# Designing an antibody Fv against a bacterial DUF2158 domain-containing protein

The site on this bacterial DUF2158 domain-containing protein posed a problem of mixed chemistry. A loop of mostly small residues lay beside strands bearing charged and hydrophobic side chains, so a binder had to cover nonpolar surface without leaving buried polar groups unpaired.

Target sequence: MSASDKFNVGDIVKLVSGGPDMAVKSFSTISGGVFRCQWFAGKKLESGDFAPESLVLVRSVSTDPE

Starting Fv: VH: EVKLVESGGGLVQPGGSLKLSCATSGFTFSSYDMYWVRQNSEKRLEWVAFISKDGSQKFYADIVKGRFTISRDNAKNTLYLQMSRLKSEDTAMYYCTRDVLYTIYLGAVVPAFADWGQGTLVTVSA VL: DIQMTQTTSSLSASLGDRVTISCRASQDIDKYFNWYQQKPDGTVKLLIFYASNLQSGVPSRFSGSGSGTDYSLTISNLEQEDIATYFCQQLDSWPITFGGGTKLEIL

Every structure and binding outcome described here came from computation, not experiment. HC and LC denote the antibody's heavy and light chains, and numbering is sequential along each chain.

In the starting model, HC Asp33, HC Phe59, HC Leu101 and LC Trp94 met the target loop from Thr29 to Gly32. On the strands, HC Val109 and LC Tyr32 held target Asp49, while LC Asp92 formed a salt bridge with target Arg36.

## 1. HC Tyr105Arg and HC Ala108Tyr

HC Tyr105Arg and HC Ala108Tyr were assessed together, and the design was predicted to perform like the parent sequence, meaning the best design so far. Both positions lay in CDR-H3. Tyr105 had grazed target Glu46, but arginine found no lasting partner despite its complementary charge. Tyr108 extended alanine's packing on target Phe50 to Gly48 and Asp49, and LC Ile96 settled against target Ile30. The wider contact brought no net benefit, and neither replacement was kept.

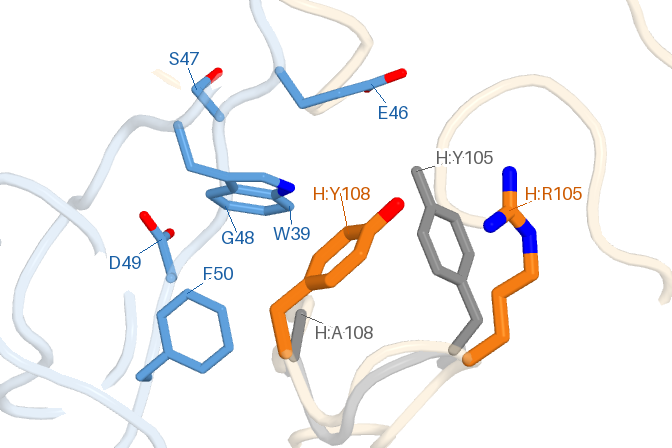
HC Ala108Tyr and HC Tyr105Arg, with old side chains in gray, new ones in orange, and target Trp39 and Glu46 through Phe50 in blue. In every panel, a dashed line is a polar contact in that particular model; the text counts only contacts that most of the models share.

## 2. LC Tyr50Asp and LC Ile96Phe

Carrying LC Tyr50Asp and LC Ile96Phe, the Fv was predicted to be a weaker binder than the parent sequence. Tyr50 in CDR-L2 had lightly touched target Ser47, as Ile96 in CDR-L3 had target Ile30. The new design could not be placed reliably on the target, so its contacts offered no explanation. Either the added charge or the bulkier ring may have been responsible, and both were dropped.

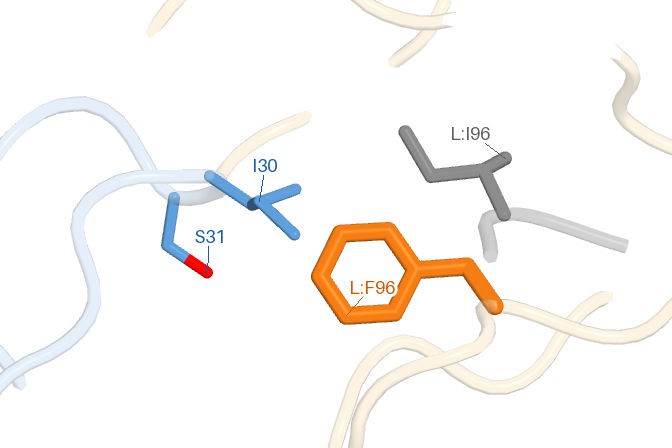
LC Ile96Phe beside target Ile30 and Ser31.

## 3. LC Asp92Asn

With LC Asp92Asn, binding was expected to be comparable to that of the parent sequence. This CDR-L3 aspartate had held target Arg36 through a salt bridge and a backbone hydrogen bond, whereas the neutral amide only brushed target Ile30 and Arg36. The charge pair therefore seemed dispensable in this setting, perhaps because its attraction barely repaid the cost of shedding water. Aspartate stayed.

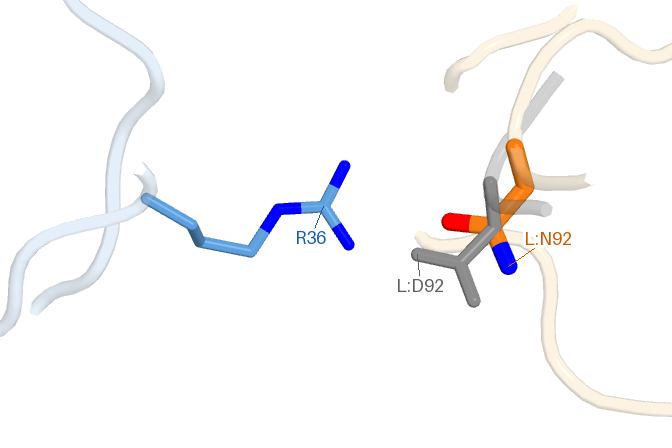
LC Asp92Asn beside target Arg36.

## 4. HC Leu106Trp

When HC Leu106Trp was modeled, the stability of the complex was essentially unaffected. Leucine in CDR-H3 had rested against target Trp39, while tryptophan made only glancing contact with target Leu15 and Phe50. The larger ring apparently found no snug fit, and losing the original packing carried no evident cost. The parent sequence was retained.

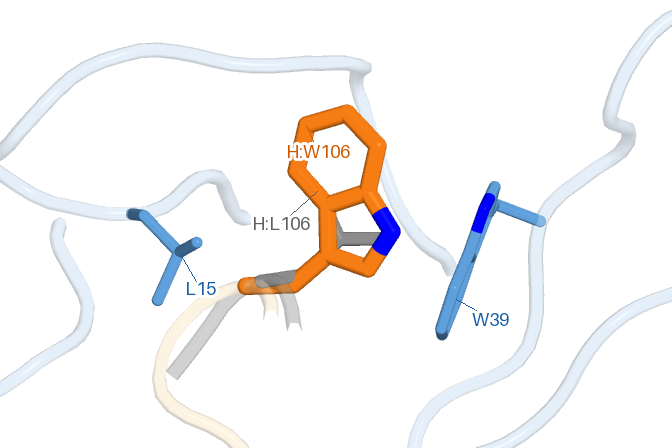
HC Leu106Trp with target Leu15 and Trp39.

## 5. HC Phe59Tyr

The HC Phe59Tyr design had predicted binding on par with that of the parent sequence. Either ring at this CDR-H2 position lay against target Thr29, and the added hydroxyl made no hydrogen bond to the target. LC Ile96 again gained packing on target Ile30 without a net benefit. Phenylalanine was kept.

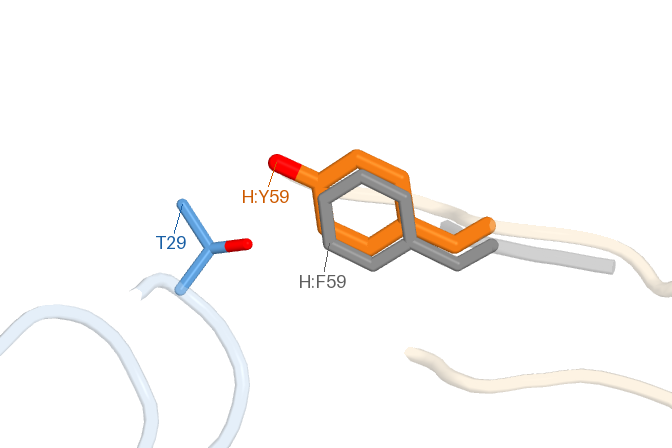
HC Phe59Tyr beside target Thr29.

## 6. HC Asp99Tyr

After HC Asp99Tyr, the complex was expected to form less readily than with the parent sequence. Aspartate, at the base of CDR-H3, had only just reached target Ser31. With tyrosine, no trustworthy arrangement of the complex emerged. A long, rigid ring may have crowded the target loop, although there were no contacts to confirm this. The replacement was discarded.

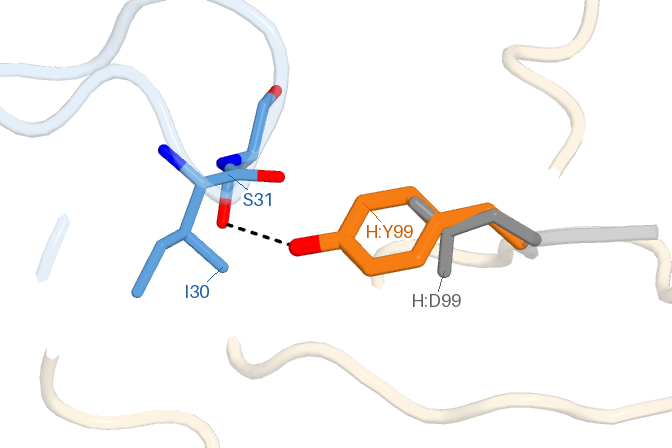
HC Asp99Tyr with target Ile30 and Ser31.

## 7. HC Asp99Leu

HC Asp99Leu was assessed, and the design was predicted to outperform the parent sequence. Leucine packed against target Ser31, which aspartate had merely grazed. Elsewhere, LC Ile96 closed on target Ile30, and LC Asp92 lost its backbone hydrogen bond to target Arg36.

Leucine branches at the same carbon as aspartate but is much cheaper to bury. Together with the tyrosine result, this suggested that the position suited a nonpolar side chain of moderate size. This design became the parent sequence.

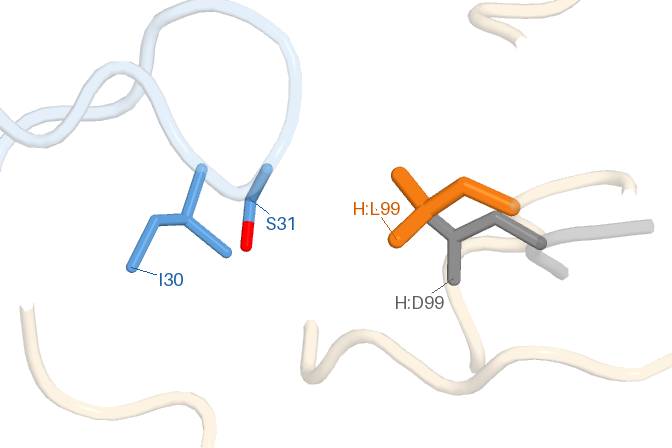
HC Asp99Leu with target Ile30 and Ser31.

## 8. HC Val109Thr

Carrying HC Val109Thr, the Fv was predicted to bind much like the new parent sequence. Threonine preserved the backbone-to-backbone hydrogen bond between CDR-H3 and target Asp49 but gave up valine's packing there. HC Ala108 gained contact with target Gly48, LC Asp30 a salt bridge with target Lys25, and LC Leu91 a backbone hydrogen bond to target Arg36. These gains may have offset the loss, and valine stayed.

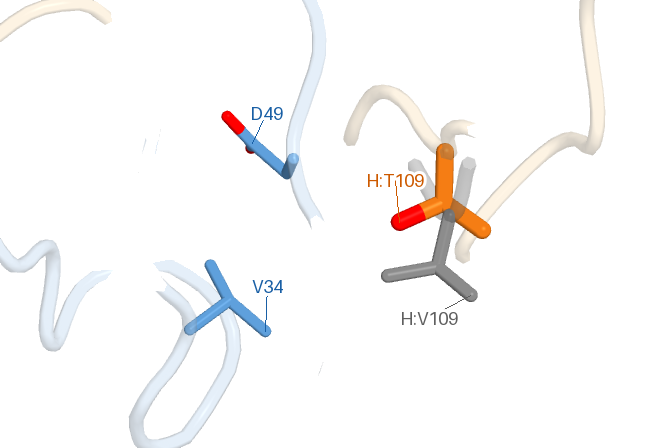
HC Val109Thr with target Val34 and Asp49.

## 9. HC Val109Ala and LC Tyr32Met

With HC Val109Ala and LC Tyr32Met, binding was expected to be poorer than that of the parent sequence. Alanine kept the backbone bond to target Asp49 but no longer packed against it. Tyr32 in CDR-L1 had lain against target Arg36 and Asp49 and hydrogen bonded to the latter, while methionine scarcely reached either.

Because threonine at HC 109 had lost the same packing without penalty, the missing tyrosine ring and hydroxyl seemed the likelier cause. Neither replacement was tried alone, however, and neither was kept.

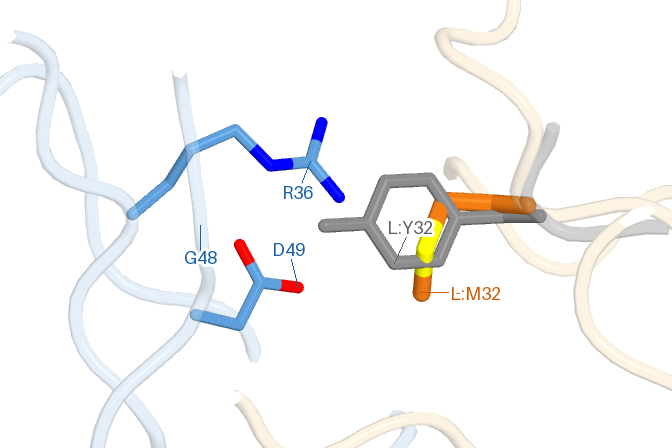
LC Tyr32Met with target Arg36, Gly48 and Asp49.

## 10. LC Trp94Ile

When LC Trp94Ile was modeled, the complex was destabilized relative to that of the parent sequence. The CDR-L3 tryptophan had hydrogen bonded to target Thr29 and leaned on target Ile30. Isoleucine maintained the packing, but its side chain had no donor for the bond. With no new contact elsewhere, the uncompensated loss plausibly explained the result. The replacement was not carried forward.

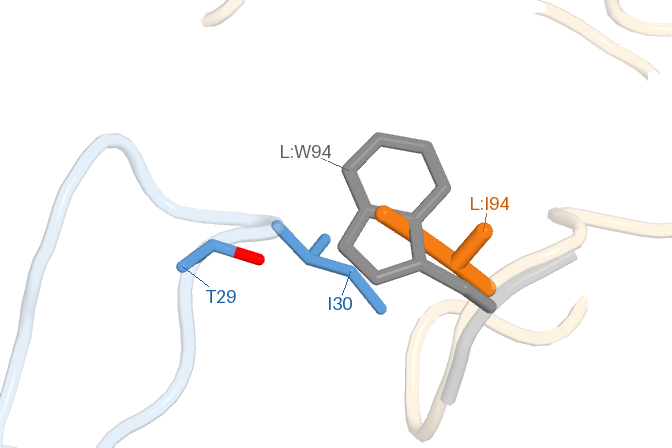
LC Trp94Ile with target Thr29 and Ile30.

## 11. HC Val110Ser and LC Trp94Pro

The design combining HC Val110Ser and LC Trp94Pro had predicted binding far stronger than that of the parent sequence. Neither valine nor serine at this CDR-H3 position made steady target contact. Proline gave up tryptophan's hydrogen bond to target Thr29 and only skimmed Ile30.

The gains lay elsewhere: HC Tyr35 now packed against target Ile30, and HC Phe50 against target Thr29 and Ile30. Meanwhile, HC Leu101 lost its packing on target Ser31, LC Leu91 its packing on target Ile30, and LC Asp30 its hydrogen bond to target Ser47.

The target loop appeared to have resettled against the HC aromatic rings. A compact, rigid proline could have made room for it, or serine could have altered the shape of CDR-H3, but their contributions could not be separated. Both joined HC Leu99 in the parent sequence.

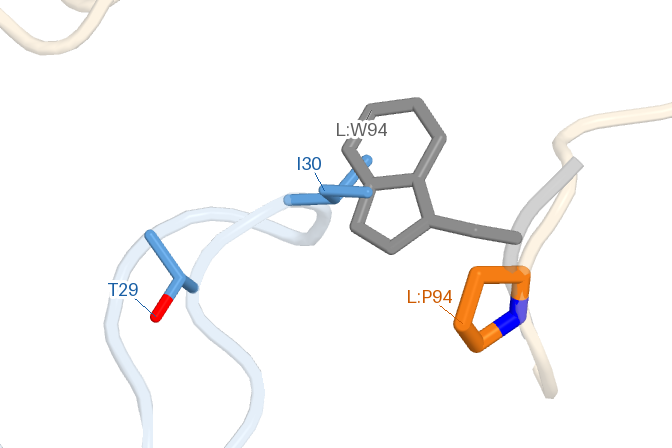
LC Trp94Pro with target Thr29 and Ile30.

## 12. LC Phe33Leu

After LC Phe33Leu, the complex was expected to form about as readily as with the updated parent sequence. Neither residue at this CDR-L1 position held steady contact with the target. LC Asp92 regained its backbone hydrogen bond to target Arg36, while LC Leu91 lost its own to target Ser31, apparently an even exchange. Phenylalanine stayed.

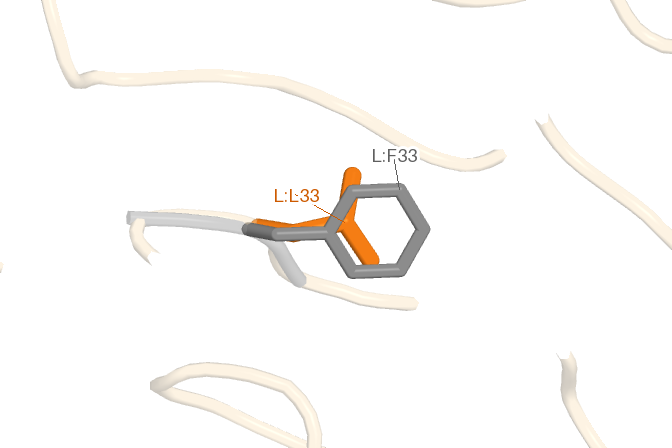
LC Phe33Leu, with no target residue near enough to be drawn.

## 13. HC Phe50Tyr

HC Phe50Tyr was assessed, and the design was predicted to underperform the parent sequence. The CDR-H2 ring still lay against target Thr29 and Ile30, and tyrosine added a hydrogen bond to the backbone of Thr29. LC Pro94 also gained packing on target Ile30. These added contacts did not explain the decline, though burying the hydroxyl may have cost more than its bond returned. Phenylalanine was retained.

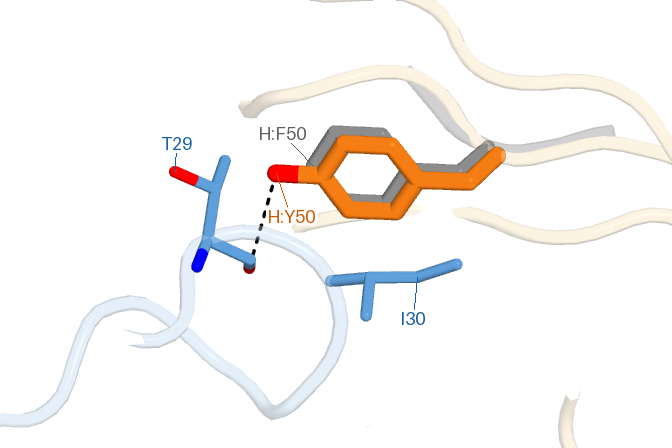
HC Phe50Tyr with target Thr29 and Ile30.

## 14. HC Ser31Asp

Carrying HC Ser31Asp, the Fv was predicted to bind about as well as the parent sequence. This CDR-H1 position had no persistent target contact before or after, so the new charge presumably faced solvent. The replacement was not kept.

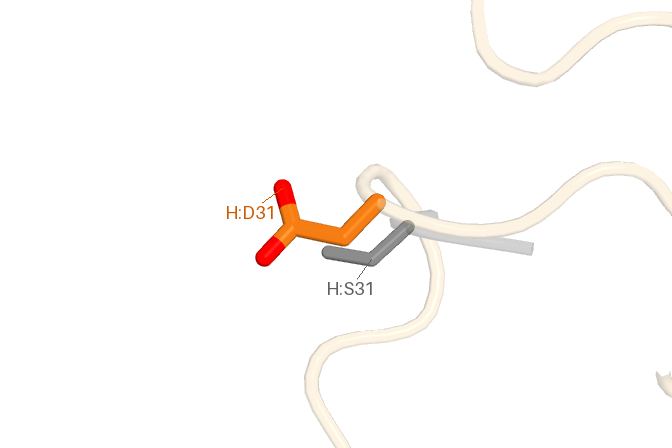
HC Ser31Asp, with no target residue close enough to appear.

## 15. HC Ser31Asp and LC Leu91Ser

With HC Ser31Asp and LC Leu91Ser, binding was expected to be comparable to that of the parent sequence. The aspartate again found no partner. Leu91 in CDR-L3 had made a backbone hydrogen bond to target Ser31, which the new serine only brushed.

HC Tyr35 and LC Ile96 lost their packing on target Ile30, as did LC Tyr32 on target Arg36. In return, LC Pro94 met target Ile30 and the LC Asp92 backbone bonded to target Arg36. Those target residues thus changed partners, which may explain the even outcome. The parent sequence stood.

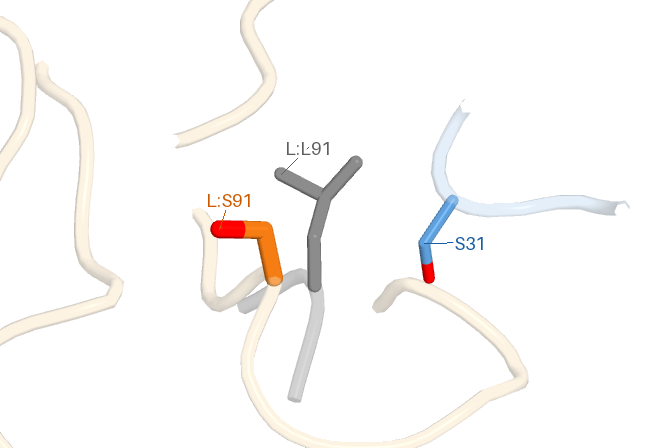
LC Leu91Ser beside target Ser31.

## The best design

The best design was design 11, which carried HC Asp99Leu, HC Val110Ser and LC Trp94Pro. It was predicted to bind far better than the starting Fv, with moderate confidence in the modeled interface.

Final Fv: VH: EVKLVESGGGLVQPGGSLKLSCATSGFTFSSYDMYWVRQNSEKRLEWVAFISKDGSQKFYADIVKGRFTISRDNAKNTLYLQMSRLKSEDTAMYYCTRLVLYTIYLGAVSPAFADWGQGTLVTVSA VL: DIQMTQTTSSLSASLGDRVTISCRASQDIDKYFNWYQQKPDGTVKLLIFYASNLQSGVPSRFSGSGSGTDYSLTISNLEQEDIATYFCQQLDSPPITFGGGTKLEIL

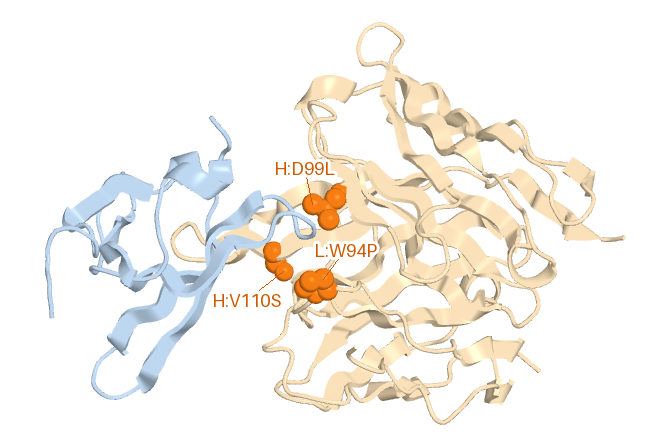
The whole final complex, with the target in pale blue, the Fv in pale orange and side chains that differ from the start as orange spheres.

## What this target wants from a binder

The predictions favored aromatic and aliphatic cover around target Thr29 and Ile30, supplied by HC Tyr35, HC Phe50, HC Phe59 and LC Ile96. On the strands, the best design paired the HC Val109 backbone with target Asp49, set HC Ala108 against target Phe50, and laid LC Tyr32 across target Arg36 and Asp49. LC Asp92 paired with target Arg36, although asparagine had been tolerated in the starting Fv.

The predictions also favored a medium-sized nonpolar residue at HC 99, and proline at LC 94 together with serine at HC 110. None of these was among the main contacts in the final model, so they may have acted by shaping the fit of their neighbors.

The choices to avoid were tyrosine at HC 99 or HC 50, isoleucine at LC 94, LC Tyr50Asp combined with LC Ile96Phe, and HC Val109Ala combined with LC Tyr32Met. Designs with larger rings at HC 106 or HC 108, or new charges at HC 31 or HC 105, brought no predicted gain. Overall, predicted binding appeared to depend more on how the target loop was seated than on adding polar contacts.